# Editing a Minibinder Against a Bacillaceae SRPBCC-Family Protein

The target is an SRPBCC family protein from Bacillaceae, and the binder is a 66-residue minibinder.

Target sequence: MIKVNVSVNINKPHQEIFAYIANFENNPKWQGGMLEATFTSDGPLQKGSTYEQVATFLGKKIYTSFEVIQFEKDHLIKINSVESSFPITVTRIVEPKAAGTKVSAIVEGDASKFFKVAKGLLKAMVKHSVTSDYKRLKKLMGN

Starting binder sequence: MTLEEYKAMLEFFLYQARRMMRIVRREIRETDDPEERRELEAEFQEFANYAEEYERMLREVEAALQ

Backbone model:
């Protein structure tokens, strides 16, 4: 199991940040290697909402579907990959602070199909990628 | 998995470790934040350590294929 935690502080109200990151169709604007992301469920965002994405990882295009498994408006969204050879869970949290908002991400991946010696490299690559994404989100949103 | 397949997999991971070193080296040059630079320098060394480990493993595999 790979687990990566990152956080950034963004000088915007937490509701604004949450709305932006909860719209998964924005993902290509701030996530490196993200080619497209499209909702596949109807109606308002909630637990059970789904989307599909195409991203590059390890030099390959990866097609992944995600489902929202936990949703707390303006606070937390948790998504799970569906039918994936590399199962991933992503938790995103926004927390208002005296100055701006703390935005946190927890990325958990099942690396059981990888050789022992590759798991460390994979974790380091995932950490770098997720860190870069949230730095880009911070820059995009004005801080 | 055959030894040849294992070798190819190690070559792929070595390539990826070296690719990450190039990316992070560029980020080190581009940042003006000393704390970010320090973090990136640690990441660079981590990827370099992985590349060195894969190079060692590849030498062992290549010897076994002789």

Every structure here is a computed model of target and binder together, and every binding outcome is a prediction drawn from such models, not a measurement.

## Around L58, M125 and H128

The first candidate carried Q16R + E27D, both on the binder's first helix. It is predicted to bind much more weakly than the starting design, which stayed as the incumbent, the best design so far. In the incumbent, Q16 lay against the target's L58 and M125, while E27 hydrogen-bonded to the target's H128. The model could not place the new side chains reliably, so their contacts can't be read. One likely problem is that arginine brings bulk and positive charge to a spot lined by two greasy side chains, though the shorter acid at 27 may share the blame.

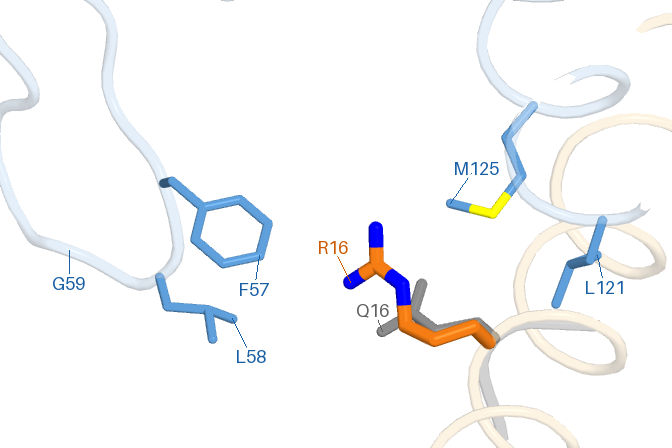
Close-up of Q16R near target residues L58 and M125, with the old side chain in gray, the new one in orange and the target in blue. Each close-up shows one of several predicted models, with close polar atoms joined by dashes; the description keeps to bonds found in a majority of the models.

## The V117 end and the H128 end

Next came F12S + E53V + Y54L, one substitution on the first helix and two on the second. The prediction was a large loss, and the incumbent stayed. F12 had rested on the target's L58, and S12 made no lasting contact. V53 gained a contact with V117 where E53 had none. Y54 had used its side chain to hydrogen-bond to the backbone of V117 while also covering V117 and L121; L54 sat against F114 and V117 instead. Leucine has no hydroxyl, so that hydrogen bond could not survive, which may have contributed. The whole binder also shifted, bringing F13 against F114, so the three effects cannot be separated.

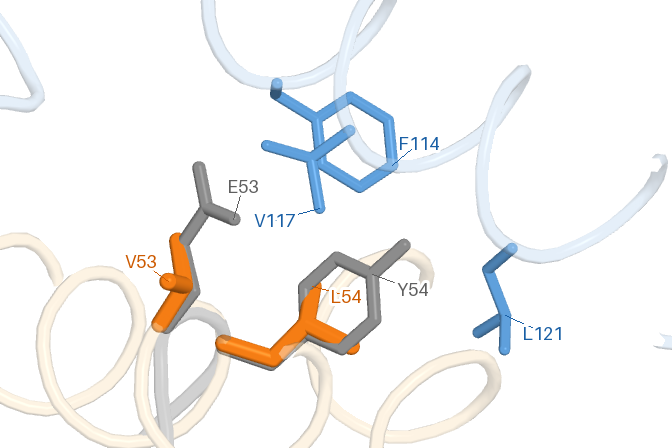
Close-up of Y54L and E53V near target residues F114, V117 and L121, with the old binder laid onto the new pose.

M20S + E27F + E46D followed, again made on the starting design. By the score this candidate was far inferior, and nothing was carried forward. M20, on the first helix, had covered the target's M125 and H128; E27 had its hydrogen bond to H128; E46, on the second helix, made only slight contact with A124. Once more the model gave no trustworthy placement for the new side chains. Serine is small and polar, a poor substitute for methionine against M125, and phenylalanine cannot replace glutamate's hydrogen bond. Either could matter here, and the trial does not say which did.

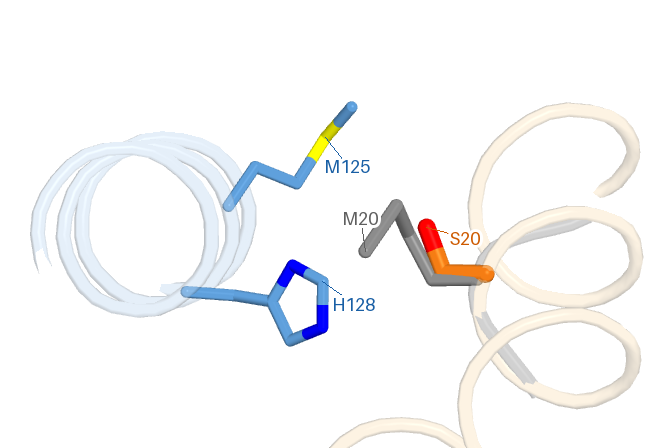
Close-up of M20S near target residues M125 and H128, with the variant laid onto the earlier design's pose.

## The 116–118 loop and K135

The next candidate paired F13Y on the first helix with E36D at the start of the second. It is predicted to bind far more tightly, and both substitutions were carried forward in a new incumbent. F13 had sat against the target's A118 and L121; Y13 sat against V117 and A118. D36 kept the salt bridge to the target's K135 that E36 had made, though with less packing against it. Nearby, E39 gained its own salt bridge to K135, and F12 moved from L58 to V117. M1 and M9 let go of F115. A second acid reaching K135 suits that residue's positive charge and may be part of the gain, but the two substitutions arrived together and neither can claim it.

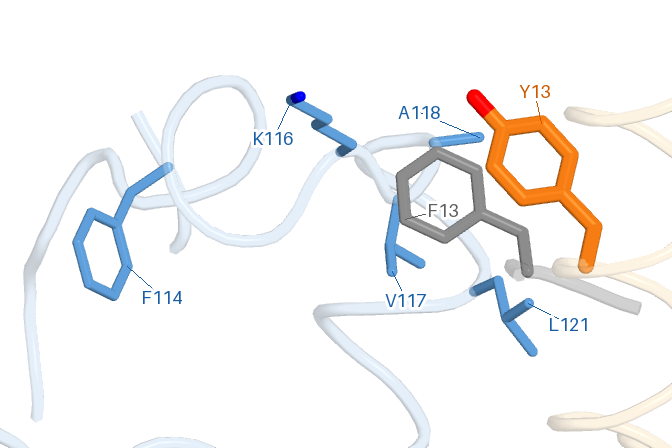
Close-up of F13Y near target residues V117, A118 and L121.

F12P + E43S + Y50W was then tried on the new incumbent. It came out far behind in the prediction, so the incumbent was kept. P12 had only a glancing contact with K116, where F12 had covered V117. S43 exchanged E43's packing against H128 for a hydrogen bond to it. W50 still covered G120 and L121 but lost the hydrogen bond that Y50's side chain had made to the backbone of G120. Several neighbors picked up contacts: Y13 with K116, E46 with A124 and F47 with H128. Those gains did not rescue the score. Proline tends to disrupt a helix, which makes P12 a plausible culprit, though not a proven one.

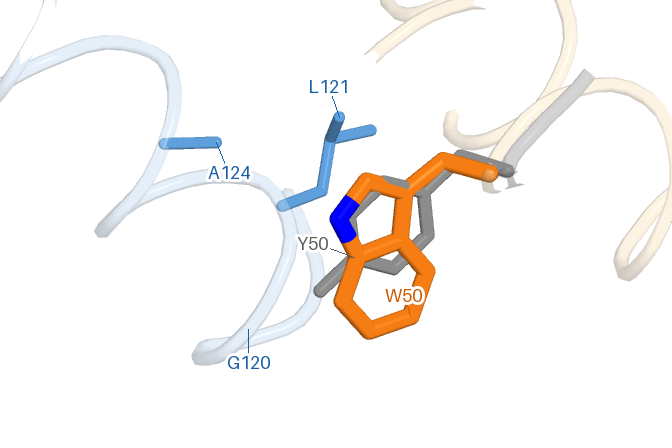
Close-up of Y50W near target residues G120, L121 and A124.

## H128, K135 and the face between the helices

V24E + E39D put one substitution on each helix. The result was a large predicted loss, and the incumbent stayed in place. V24 had only grazed the target's H128, and E24 made a fuller contact there. D39, however, lost the salt bridge that E39 had formed with K135, and E43 also came away from H128. Aspartate is one carbon shorter than glutamate, so from position 39 it may simply not reach the lysine. The extra contact at 24 evidently did not make up the difference.

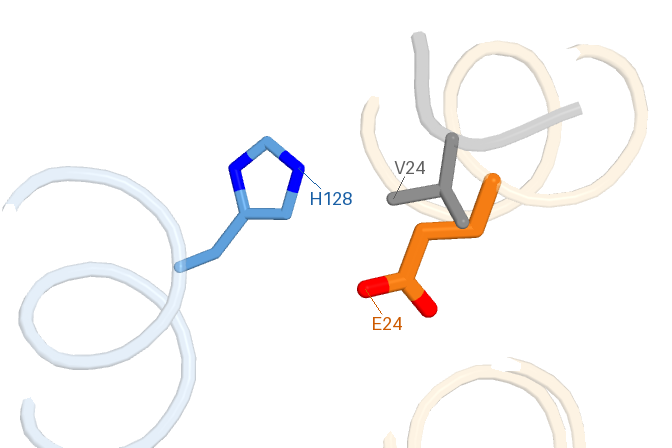
Close-up of V24E near target residue H128.

With A17L + V24I + E43K, the candidate is predicted to bind much more weakly, and it was set aside. At first glance the contacts look richer. L17 lay against L121 and M125, where A17 had made only slight contact with L121, and I24 covered H128. But K43 lost E43's contact with H128, Q16 lost M125, and F12 swung from V117 back to L58. Y13 left A118, touched M125 and hydrogen-bonded to the backbone of F115. A plausible reading is that the larger leucine pushed its neighbors out of place, so that new contacts were paid for with old ones.

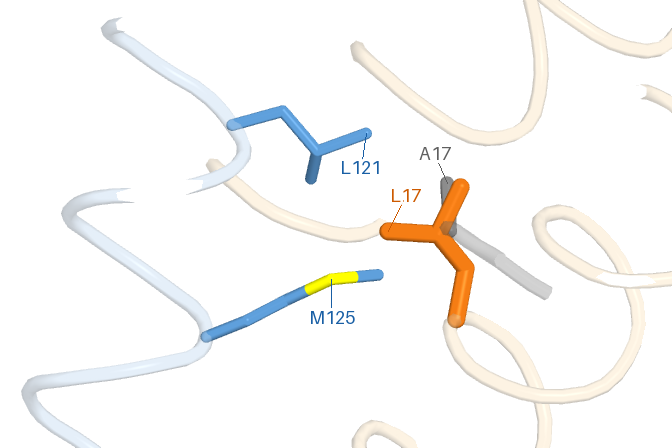
Close-up of A17L near target residues L121 and M125.

## Positions 13, 36 and 50 together

Y13F + D36E + Y50F returned positions 13 and 36 to their starting residues and added a change on the second helix. This candidate was far inferior by the score, and the incumbent held. F13 kept A118 but lost V117. E36 held its salt bridge to K135 and packed against it, yet E39's salt bridge disappeared. F12 went back to L58, while M1 and M9 returned to F115. F50 still covered G120 and L121, without the hydrogen bond to G120's backbone. Much of the starting contact pattern had come back, which suggests that Y13 and D36 together support the better arrangement, though Y50F clouds the comparison.

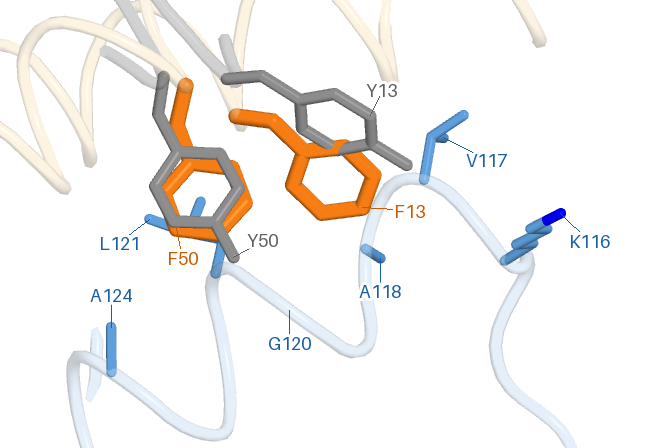
Close-up of Y50F and Y13F near target residues V117, A118, G120 and L121.

## The H128 edge

E27A + E43D brought a predicted loss, plain but smaller than the previous one, and was not kept. A27 made no lasting contact, so the hydrogen bond from E27 to H128 was gone. D43 looked busy by comparison, with a salt bridge to the target's K127 and a hydrogen bond to H128, and V24 settled against H128 as well. Alanine has nothing to hydrogen-bond with, and losing that polar link is the likelier reason for the drop. The pairing leaves some doubt.

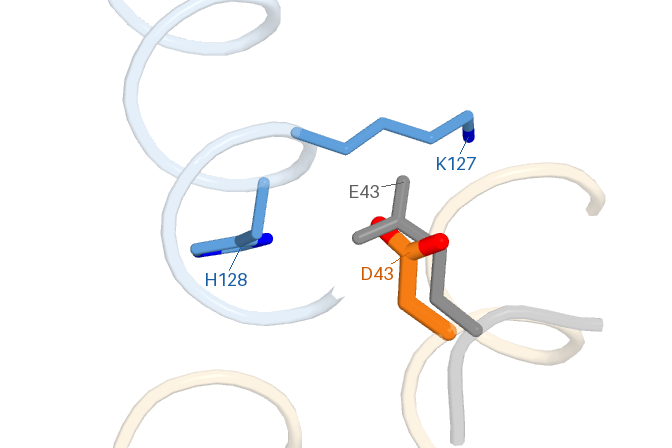
Close-up of E43D near target residues K127 and H128.

## K116, G120 and L121

Then came A8K + F12N + Y50F. It is predicted to bind more tightly, a clear gain, and all three substitutions were carried forward in a new incumbent. K8 touched nothing on the target, just as A8 had not. N12 gave up F12's packing against V117, and its side chain hydrogen-bonded to the backbone of K116. F50 kept its cover over G120 and L121 while losing the hydrogen bond to G120's backbone. Asparagine's polar side chain can pair with exposed backbone in a loop, which may explain part of the gain. None of the three was tested alone, but the hydroxyl at 50 was evidently not essential in this company.

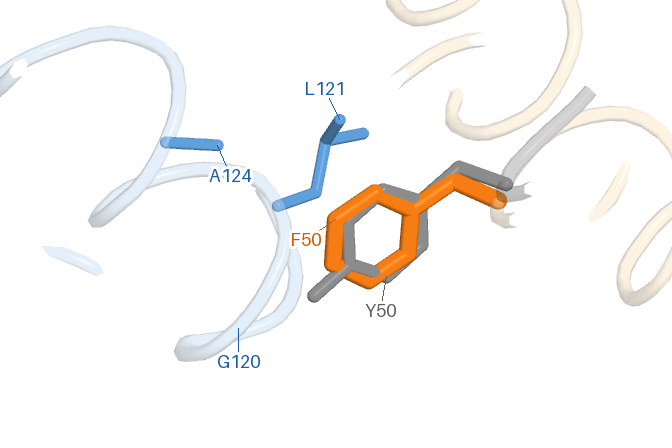
Close-up of Y50F near target residues G120, L121 and A124.

## The V117–A118 loop and the L121–M125 stretch

Y13G + V24A + E27Q, built on the new incumbent, came out far behind in the prediction, and that incumbent remained. Y13 had covered V117 and A118; G13 had only a faint contact with L121. A24 lost V24's light touch on H128. Q27 kept the hydrogen bond to H128, so the loss can't be put down to that bond vanishing. N12 added a hydrogen bond to the backbone of F115, and Y54 reached L121, with little apparent benefit. Glycine has no side chain to cover the loop and also makes a helix more flexible, so G13 is the likeliest weak point.

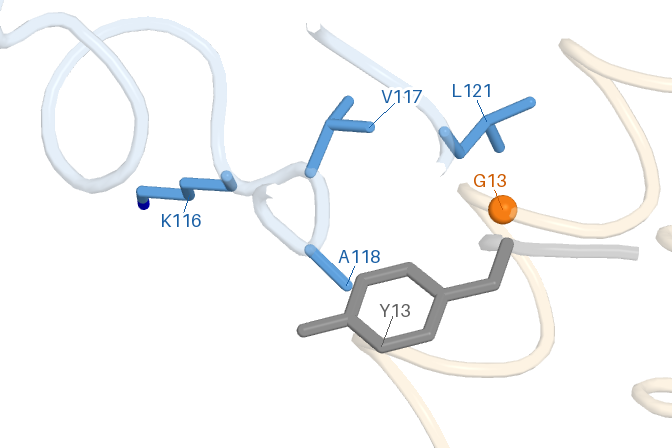
Close-up of Y13G near target residues V117, A118 and L121.

E46I + F47L changed two neighbors on the second helix. The prediction was a large loss, and neither was adopted. I46 made the same slight contact with A124 as E46 had. F47 had been spread across L121, A124 and M125; L47 only skimmed the first two and lost M125. A17 gained L121 and V24 gained H128, but that was not enough. Leucine is greasy like phenylalanine but smaller and without the flat ring, so it probably covers this helical surface less well.

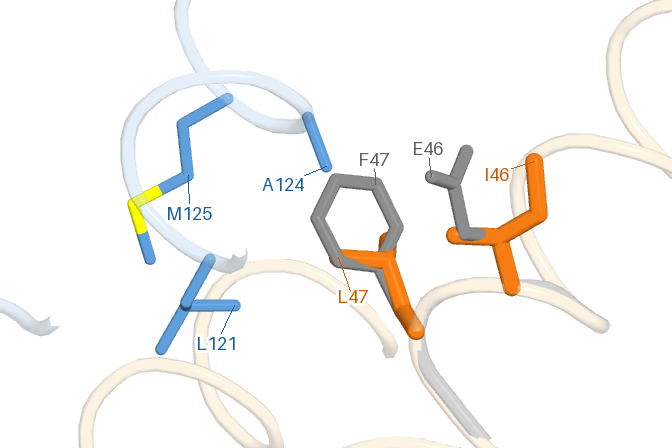
Close-up of F47L and E46I near target residues L121, A124 and M125.

## From H128 to K135, and back to the loop

I23F + E43I placed more hydrophobic bulk near H128. This candidate too is predicted to bind far more weakly, and the incumbent stayed. F23 covered H128 more fully than I23 had, and I43 still lay against it, as E43 did. The one contact lost was the hydrogen bond from N12 to K116's backbone, well away from either substitution. The contacts alone do not explain so large a drop.

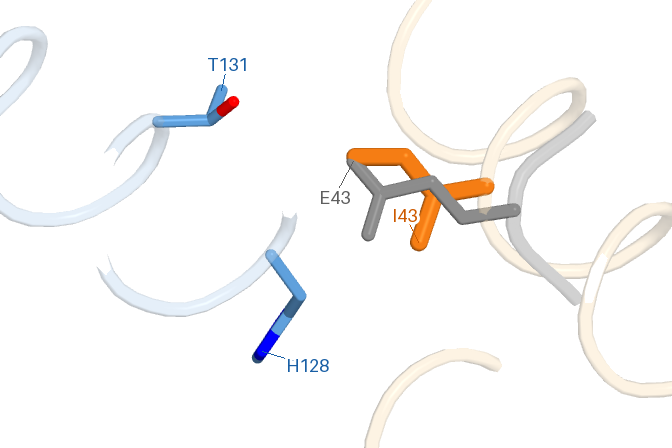
Close-up of E43I near target residues H128 and T131.

Y13R + D36T altered both positions that had changed together earlier. By the score it was far inferior, and it was dropped. Y13 had covered V117 and A118, and D36 had paired with K135. The model offered no dependable placement for either replacement. Threonine carries no charge, so it cannot form a salt bridge with K135, one probable cost. Arginine at 13 may have added another.

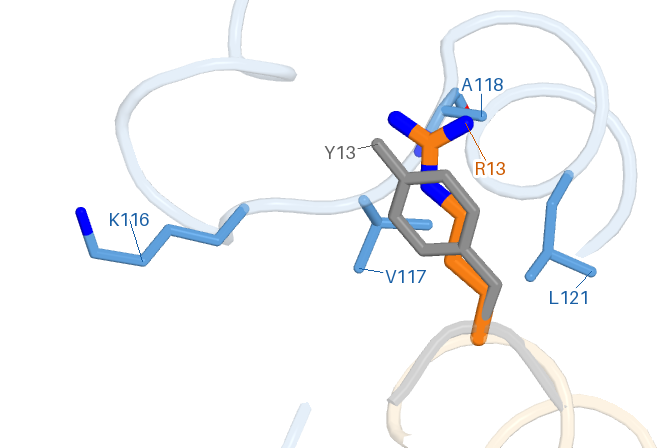
Close-up of Y13R near target residues V117, A118 and L121, with the variant laid onto the earlier design's pose.

R37L + E43D + F44Y, all on the second helix, left the prediction essentially unchanged, so the incumbent was retained. Positions 37 and 44 made no lasting contact with the target before or after. D43 had slight contact with K127 and H128 in place of E43's packing against H128, and V24 moved onto H128. With two of the three positions away from the target, a flat result is unsurprising.

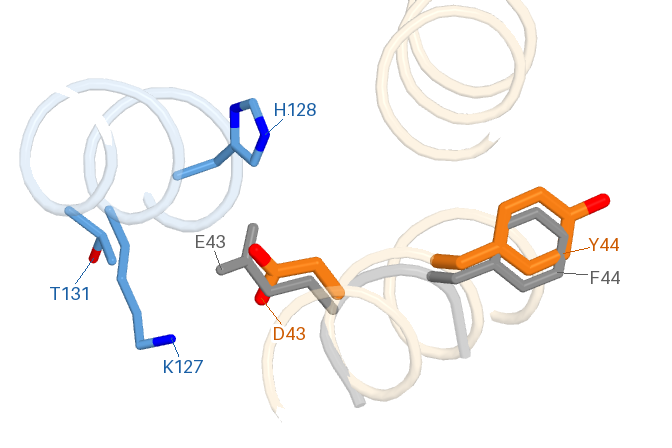
Close-up of E43D and F44Y near target residues K127, H128 and T131.

Y13E + F47V is predicted to bind more weakly, a plain loss, and was not carried forward. E13 did well on paper: it kept V117 and A118, and its side chain hydrogen-bonded to the backbone of A118. V47 had only light contact with L121 and A124 and lost M125. A17 gained L121, and M20 gained A124. Valine is much smaller than phenylalanine, so thinner cover at 47 is a reasonable suspect, but a charge at 13 cannot be cleared.

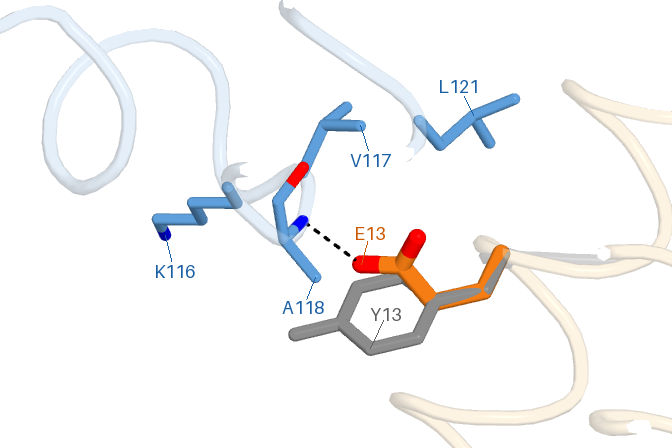
Close-up of Y13E near target residues V117, A118 and L121.

## The best design

The overall best is the incumbent that gained A8K + F12N + Y50F on top of F13Y + E36D. It is predicted to bind far more tightly than the starting design.

Final binder sequence: MTLEEYKKMLENYLYQARRMMRIVRREIRETDDPEDRRELEAEFQEFANFAEEYERMLREVEAALQ

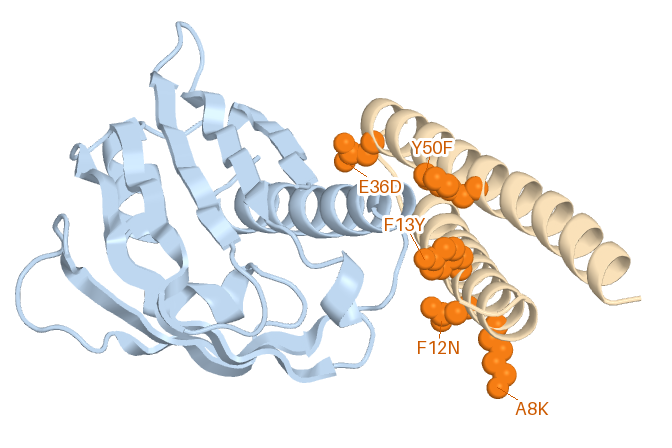
The whole final complex, with the target in pale blue, the binder in pale orange and the side chains that differ from the start as orange spheres.

## What this target wants from a binder

The predictions favor a broad aromatic residue at binder position 47, covering the target's L121, A124 and M125; the smaller leucine and valine both appeared in losing candidates. At 13 they favor tyrosine against V117 and A118. Phenylalanine, glycine, arginine and glutamate there all came with losses, though always alongside other changes.

K135 calls for acids, with D36 and E39 together in the best design. Near H128, E27 is worth keeping: every replacement tried came with a loss, even glutamine, which kept the hydrogen bond. Position 43 seems to tolerate aspartate, at least in the final background, while serine, lysine and isoleucine all featured in much weaker predictions.

At 12, asparagine's link to the backbone of K116 accompanied a gain, whereas serine and proline did not. At 50, an aromatic ring over G120 and L121 appears to matter more than a hydroxyl, but tryptophan came with a loss. Avoid trimming the side chains that cover the hydrophobic stretch, removing acids that face K135, or adding bulk just to collect contacts. Most of these lessons come from combined substitutions, so they are best treated as leads for single-change tests.